# A nanobody against a YjcQ family protein from Priestia

The surface this nanobody covers runs from a short helical stretch of the target across neighboring strands and loops, mixing hydrophobic side chains with polar and positively charged ones. All structures and binding outcomes here are computational estimates, and none has been checked by experiment.

Target sequence: MNREKIRYSILKEIDNGNRPLHTEYEITQNEFCDIIQNFIDEGLLANAKVERMGSNKRVALIKGSRVTTEGKEYLSKNTAWSKAYSLAKEIRDWVK

Starting nanobody: EVQLVESGGGLVQAGGSLRLSCVASGITDGLLFMAWYRQPPGNERDWVATIDRVEEDYADSVKGRFTVSRDNAKNTLYLQMNSLEPEDTATYYCWDIYEDIWGQGTLVTVSS

Predicted structure:
């Protein structure tokens, strides 16, 4: 799955009240943590933390997190997925 | 409400084995992302092991000696601890990462 598609999907799932897991996207826990940390740093996600787990591992704590106003604007203004969805057939090339 | 209760701790001689259990109640989706931590006396909690749908992972200090597993039919997480050393003495906690809920802990004491 394309990295940008994964990013959008994770934030969208959180905004829908779900709690996505890294295993749903075939990415590592550390890659998932990078994405969550970027959301925090960009101000898109509130009430989330990324914490160390041992020397080389991290965990993302997203229960009770919420998408910020800026995050909702990101979701609504990121038209790459909206355009690809309305053109349906082109989105399939991004999944490759 | 999700609640976790650990059991199986106790006193064991070095070189011995114990199996810890963590029984979850109030779970609707199964044990999706779980961890074992331990807190040695007077120290902070240290990560021991993690289990999710695809893999298990372990702290270097316990690799080859400890095995994490789960039984979703019983909503139970296990930690099999073999070749125990005095340094393994700690209160062991299970953590449901997905629900962000901790158990109350079970004490393991390893005598030399």
């Amino acid at each position: 799955m394309n990295r940008e598609k994964i990013r959008y999907s994770i934030l969208k799932e959180i905004d829908n009240g779900n709690r996505p897991l890294h295993t749903e996207y075939e990415i590592t826990q550390n890659e998932f943590c990078d994405i969550i940390q970027n959301f925090i740093d960009e101000g898109l996600l509130a009430n989330a933390k990324v914490e160390r787990m041992g020397s080389n591992k991290r965990v993302a704590l997203i229960k009770g997190s919420r998408v910020t106003t800026e995050g909702k604007e990101y979701l609504s203004k990121n038209t790459a997925w909206s355009k690809a969805y309305s053109l349906a057939k082109e989105i399939r090339d991004w999944v490759k | 409400e999700v609640q976790l209760v650990e059991s199986g701790g106790g006193l064991v001689q070095a070189g011995g084995s114990l199996r810890l259990s963590c029984v979850a109640s109030g779970i609707t989706d199964g044990l999706l992302f779980m961890a074992w931590y331990r807190q040695p006396p007077g120290n902070e909690r240290d990560w021991v092991a993690t289990i999710d749908r695809v893999e298990e992972d372990y702290a270097d200090s316990v690799k080859g000696r400890f095995t994490v597993s789960r039984d979703n039919a019983k909503n139970t997480l296990y930690l099999q601890m073999n070749s125990l050393e005095p340094e393994d003495t700690a209160t062991y906690y299970c953590w449901d990462i997905y629900e962000d809920i901790w158990g109350q802990g079970t004490l393991v004491t390893v005598s030399s």

Residues are numbered sequentially along each chain, without an antibody numbering scheme. Every edit is in the binder. Each mutant is built on, and compared with, the best design so far, called the reference.

## The binder against the target's strands

What happens with Leu32Phe in CDR1 and Thr50Tyr in CDR2? This mutant is more likely to bind, by the model, and becomes the reference. Binder position 32 rests on target Leu21 either way. Thr50 only grazes target Met53, whereas the longer Tyr50 lies against Met53 and Lys57 and hydrogen-bonds to Gln29. Binder Glu55 also gains a salt bridge to Lys57. The ring plausibly fills spare room, though the two edits share the credit.

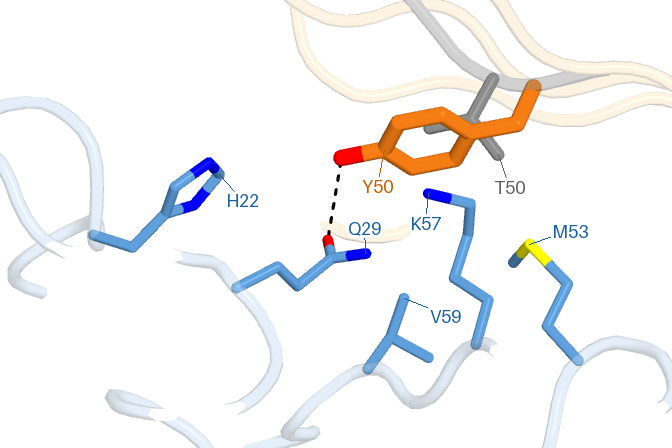
Thr50Tyr near target Gln29, Met53 and Lys57, with the old side chain gray, the new one orange and target residues blue. Dashes in these pictures mark polar contacts in a single prediction; the description keeps to bonds found in a majority of the models.

How does Tyr50Ser fare together with Tyr98Ala in CDR3? The model makes binding far less likely and finds no dependable placement for the nanobody. Besides the contacts of Tyr50, the reference has Tyr98 lying against target Arg19 and Leu21. Removing both rings probably strips away too much contact surface.

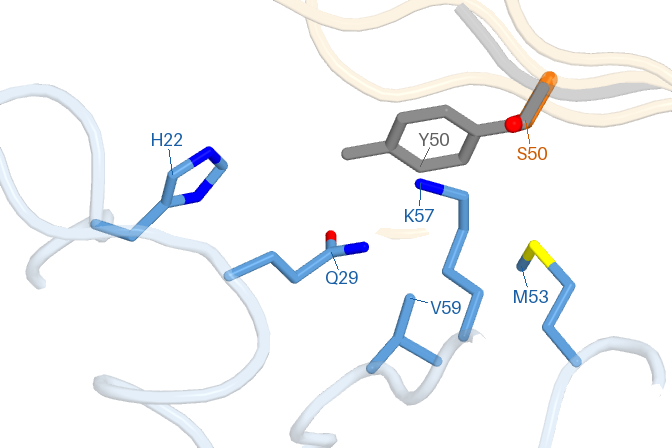
Tyr50Ser, laid onto the earlier design's pose, near target Gln29, Met53 and Lys57.

## CDR2 and the surface around target Thr23

What follows from Arg53Gln and Val54Arg, neighbors in CDR2? Predicted binding becomes more likely, and both edits are kept. Binder Arg53 has no stable partner in the reference, but Gln53 hydrogen-bonds to target Thr23. Val54 simply touches Thr23, while Arg54 adds hydrogen bonds to the target backbone at His22, Thr23, Tyr25 and Ile27. Arginine's branched tip carries several donors, which suits a cluster of carbonyl oxygens.

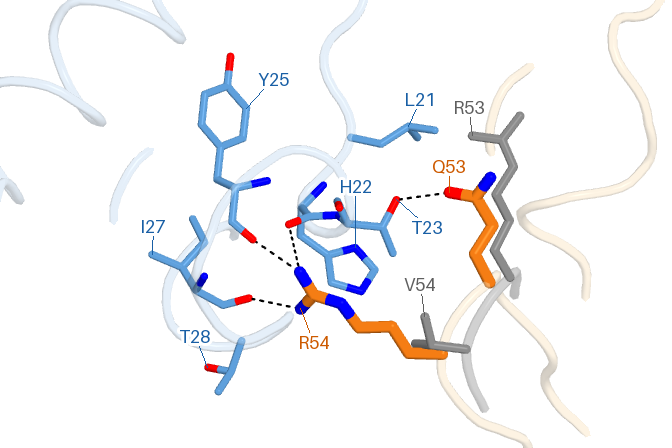
Val54Arg and Arg53Gln beside target His22, Thr23, Tyr25 and Ile27.

And Glu55Phe in CDR2 with Asp100Asn in CDR3? By the model, this mutant is less likely to bind. Phe55 gives up the salt bridge to target Lys57 and finds no lasting replacement, and binder Arg54 loses two backbone partners. Position 100 only brushes target Leu61 in either form, so the missing charge pair is the likelier cause.

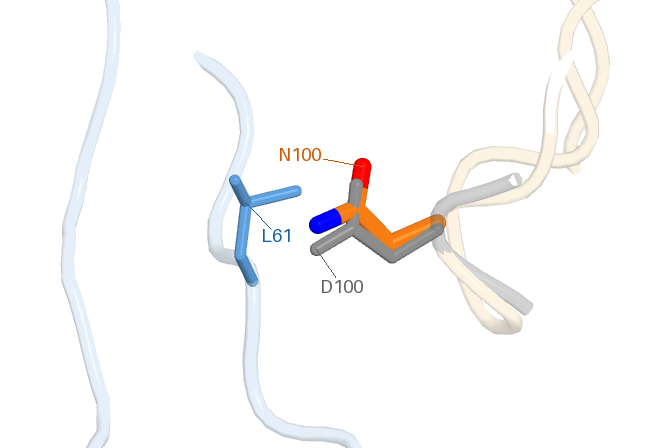
Asp100Asn beside target Leu61.

What does Ala35Ile in CDR1 do alongside Arg54Leu? The computed chance of binding falls sharply. Leu54 still touches target Thr23, but its side chain cannot donate hydrogen bonds. Ile35 meets target Met53 as alanine does, while binder Tyr50 loses that contact, suggesting crowding. Both edits may contribute.

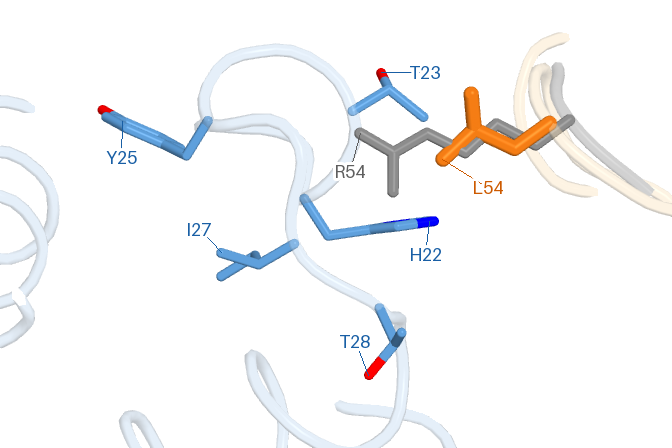
Arg54Leu near target His22, Thr23, Tyr25 and Ile27.

How about Arg54Val with Asp100Leu? Binding is less likely in the model. Leu100 gains contact with target Leu61 and Lys63, but Val54 keeps only its packing on Thr23. The added hydrophobic contact apparently cannot repay the lost backbone hydrogen bonds.

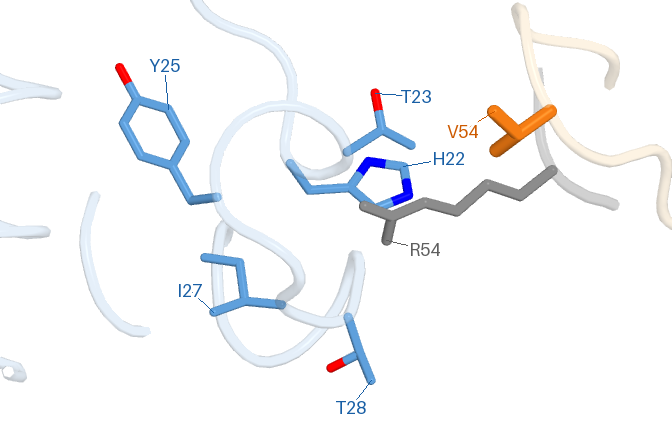
Arg54Val near target His22, Thr23, Tyr25 and Ile27.

What is the effect of Arg54Lys alone? The model rates this mutant less likely to bind. Lysine keeps the positive charge and the contact with target Thr23, yet makes none of the backbone hydrogen bonds. This single edit suggests that arginine's shape and multiple donors matter beyond its charge. Arg54 stays.

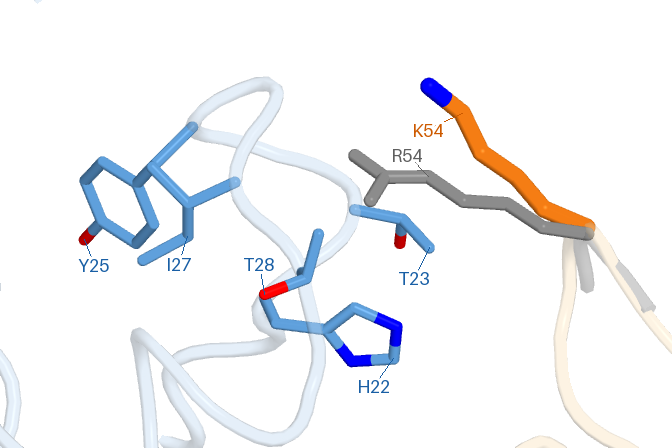
Arg54Lys near target His22, Thr23, Tyr25 and Ile27.

## CDR1 and CDR3 near target Leu21 and Val59

Where does Phe33Leu in CDR1, paired with Asp100Asn, lead? It gives a mutant more likely to bind, by the model, and a new reference. Phe33 touches target Leu21, Gln29 and Val59, while the smaller Leu33 keeps only Leu21. Asn100 still just skims Leu61. Binder Asp29 and Phe32 now reach target Arg19, although Arg54 loses two backbone partners. The loops may settle differently, but the contacts do not clearly explain the gain.

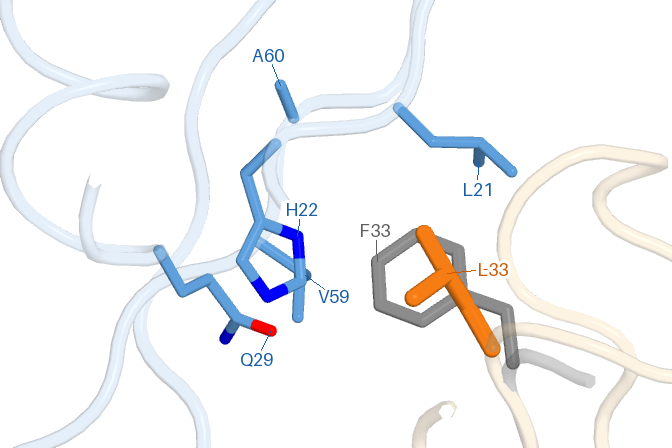
Phe33Leu near target Leu21, Gln29 and Val59.

What comes of Ile97Val and Glu99Phe, both in CDR3? Modelled binding becomes less likely. Valine preserves isoleucine's contact with target Val59. Phe99, however, merely lies against target Lys63, where glutamate forms a salt bridge, and binder Asp57 loses its bridge to target Lys57. These lysines seem to prefer acidic partners.

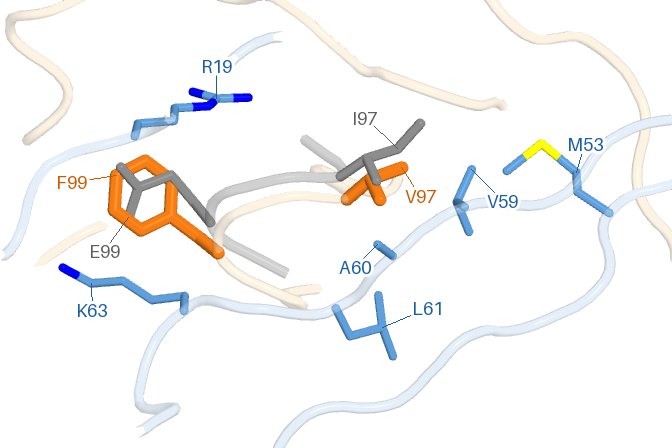
Ile97Val and Glu99Phe near target Val59, Leu61 and Lys63.

## The binder facing target Arg19 and Gln29

What if Phe32Leu and Tyr50Thr restore two starting residues? The mutant is less likely to bind, according to the model. Leu32 keeps target Leu21 but loses Arg19, and Thr50 keeps Met53 but loses Gln29 and Lys57. Salt bridges from binder Asp29 and Glu55 also disappear. This supports the aromatic pair without separating its members.

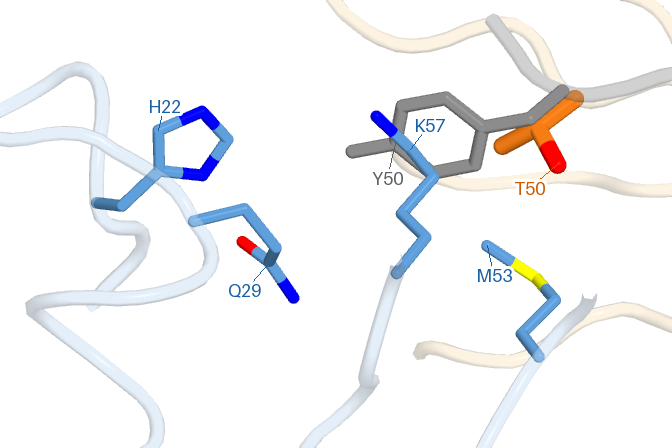
Tyr50Thr near target Gln29, Met53 and Lys57.

How does the model judge Gly30Pro in CDR1 with Tyr50Leu? It finds binding much less likely. Leu50 still meets target Met53 and Lys57 but cannot hydrogen-bond to Gln29. Pro30 loses glycine's faint contact with target Arg19, and the neighboring Asp29 loses its salt bridge. Proline may force the loop into an unsuitable shape.

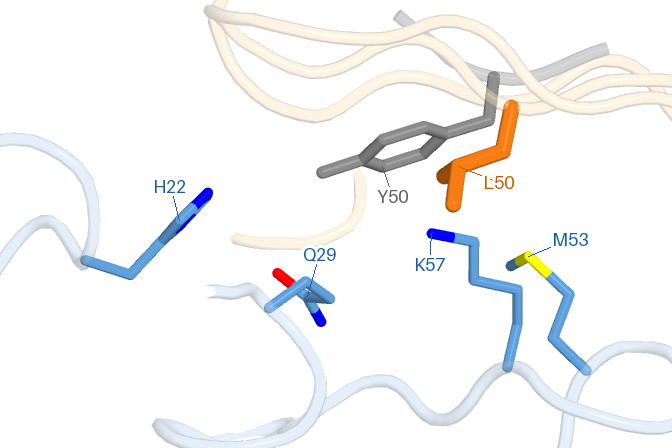
Tyr50Leu near target Gln29, Met53 and Lys57.

What about Asp29Ala in CDR1 with Tyr50Lys? This mutant is about as likely to bind as the reference, by the model, and is not adopted. Ala29 drops the salt bridge to target Arg19, and Lys50 touches only Met53. Meanwhile, binder Tyr98 regains a backbone hydrogen bond to Arg19 and contact with Leu21. Gains may offset losses, and the tie shows that Tyr50 is not indispensable in every setting.

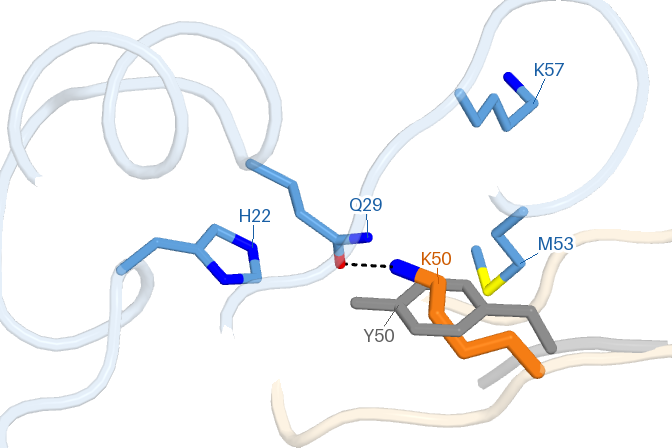
Tyr50Lys near target Gln29, Met53 and Lys57.

What does Asp29His do by itself? It makes binding more likely in the model and is carried forward. His29 has no persistent target contact, so the salt bridge to Arg19 is gone. As in the alanine mutant, binder Tyr98 hydrogen-bonds to Arg19 and lies against Leu21. The benefit looks indirect: Asp29 may hold Arg19 in a position that suits CDR3 less well.

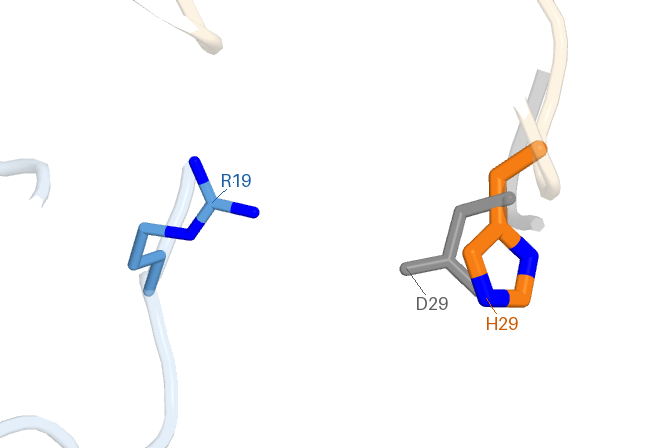
Asp29His near target Arg19.

## The binder around target Met53 and Lys57

How do Tyr50Phe and Ile97Arg work together? Binding is far less likely, by the model, and no reliable pose emerges. Phenylalanine lacks tyrosine's hydroxyl for target Gln29, and arginine puts a long, charged chain where Ile97 rests on target Val59. Burying that charge is a plausible problem, though it is not tested alone.

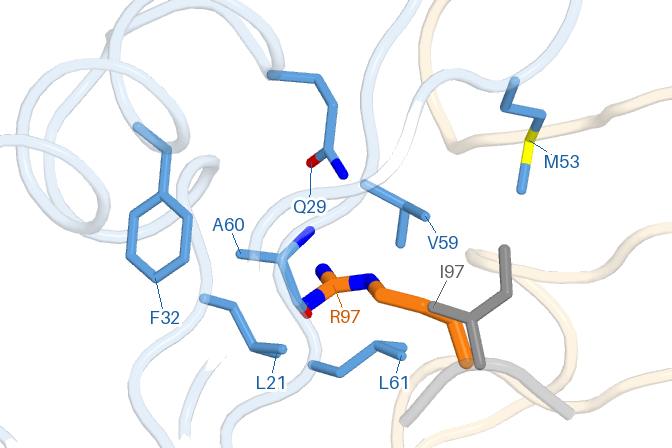
Ile97Arg near target Met53, Val59 and Leu61.

And Tyr50Phe with Asp57Gly, also in CDR2? The predicted likelihood of binding drops. Phe50 retains target Met53 and Lys57 but loses Gln29, while binder Gly57 gives up aspartate's salt bridge to target Lys57. Either polar loss could matter. A pose survives here, which points toward Arg97 as the larger problem in the previous mutant.

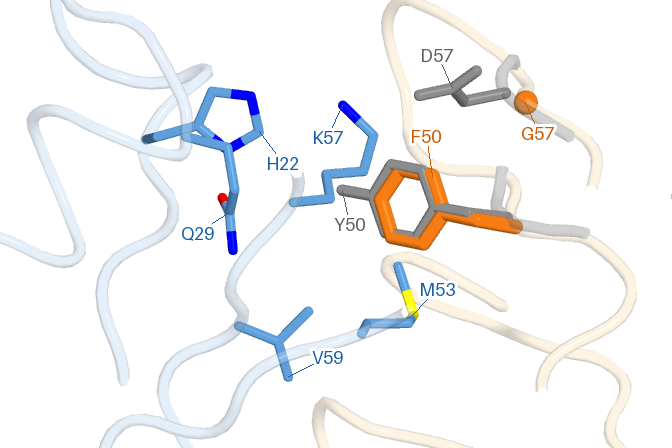
Tyr50Phe and Asp57Gly near target Gln29, Met53 and Lys57.

What results from Tyr50Thr with Gln53Leu? The model considers this mutant far less likely to bind. Thr50 reaches only target Met53, and binder Leu53 touches Thr23 without glutamine's hydrogen bond. Binder Asp52 also loses its hydrogen bond to target His22, and Leu33 loses Leu21. Removing two polar anchors appears to loosen their surroundings.

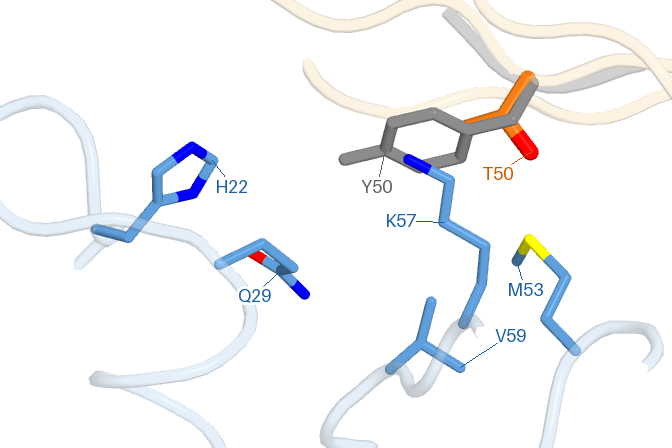
Tyr50Thr near target Gln29, Met53 and Lys57.

## The interface as a whole

The best design is the Asp29His mutant, which also carries Leu32Phe, Phe33Leu, Thr50Tyr, Arg53Gln, Val54Arg and Asp100Asn. By the model, it is far more likely to bind than the starting nanobody, and its interface is predicted with confidence.

Its sequence: EVQLVESGGGLVQAGGSLRLSCVASGITHGLFLMAWYRQPPGNERDWVAYIDQREEDYADSVKGRFTVSRDNAKNTLYLQMNSLEPEDTATYYCWDIYENIWGQGTLVTVSS

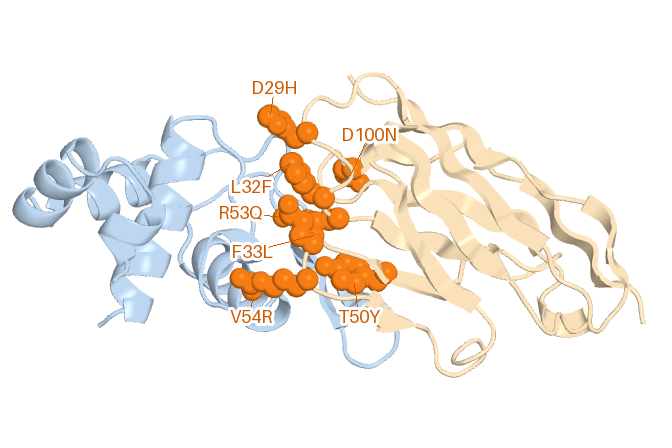
The final complex, with the target pale blue, the binder pale orange and side chains that differ from the start shown as orange spheres.

The predictions favor hydrophobic contact edged with well-placed polar groups. Binder Phe32, Leu33 and Tyr98 cover target Leu21, while Trp47, Trp95 and Ile97 cover the strand surface at Met53, Val59 and Leu61. Tyrosine suits binder position 50, offering a ring for target Met53 and Lys57 and a hydroxyl for Gln29.

The target's helical stretch appears to want hydrogen-bonding partners: binder Asp52 for His22, Gln53 for Thr23 and, most clearly, Arg54 for the backbone. Acids at binder positions 55 and 57 complement target Lys57, and Glu99 pairs with Arg19 and Lys63.

The predictions argue against lysine or hydrophobic residues at binder position 54. With less certainty, because the edits come in pairs, they discourage removing those acids, shrinking both tyrosines, or placing proline at 30 or arginine at 97. They also favor histidine over aspartate at binder position 29, so a salt bridge is worth keeping only when it suits the contacts around it.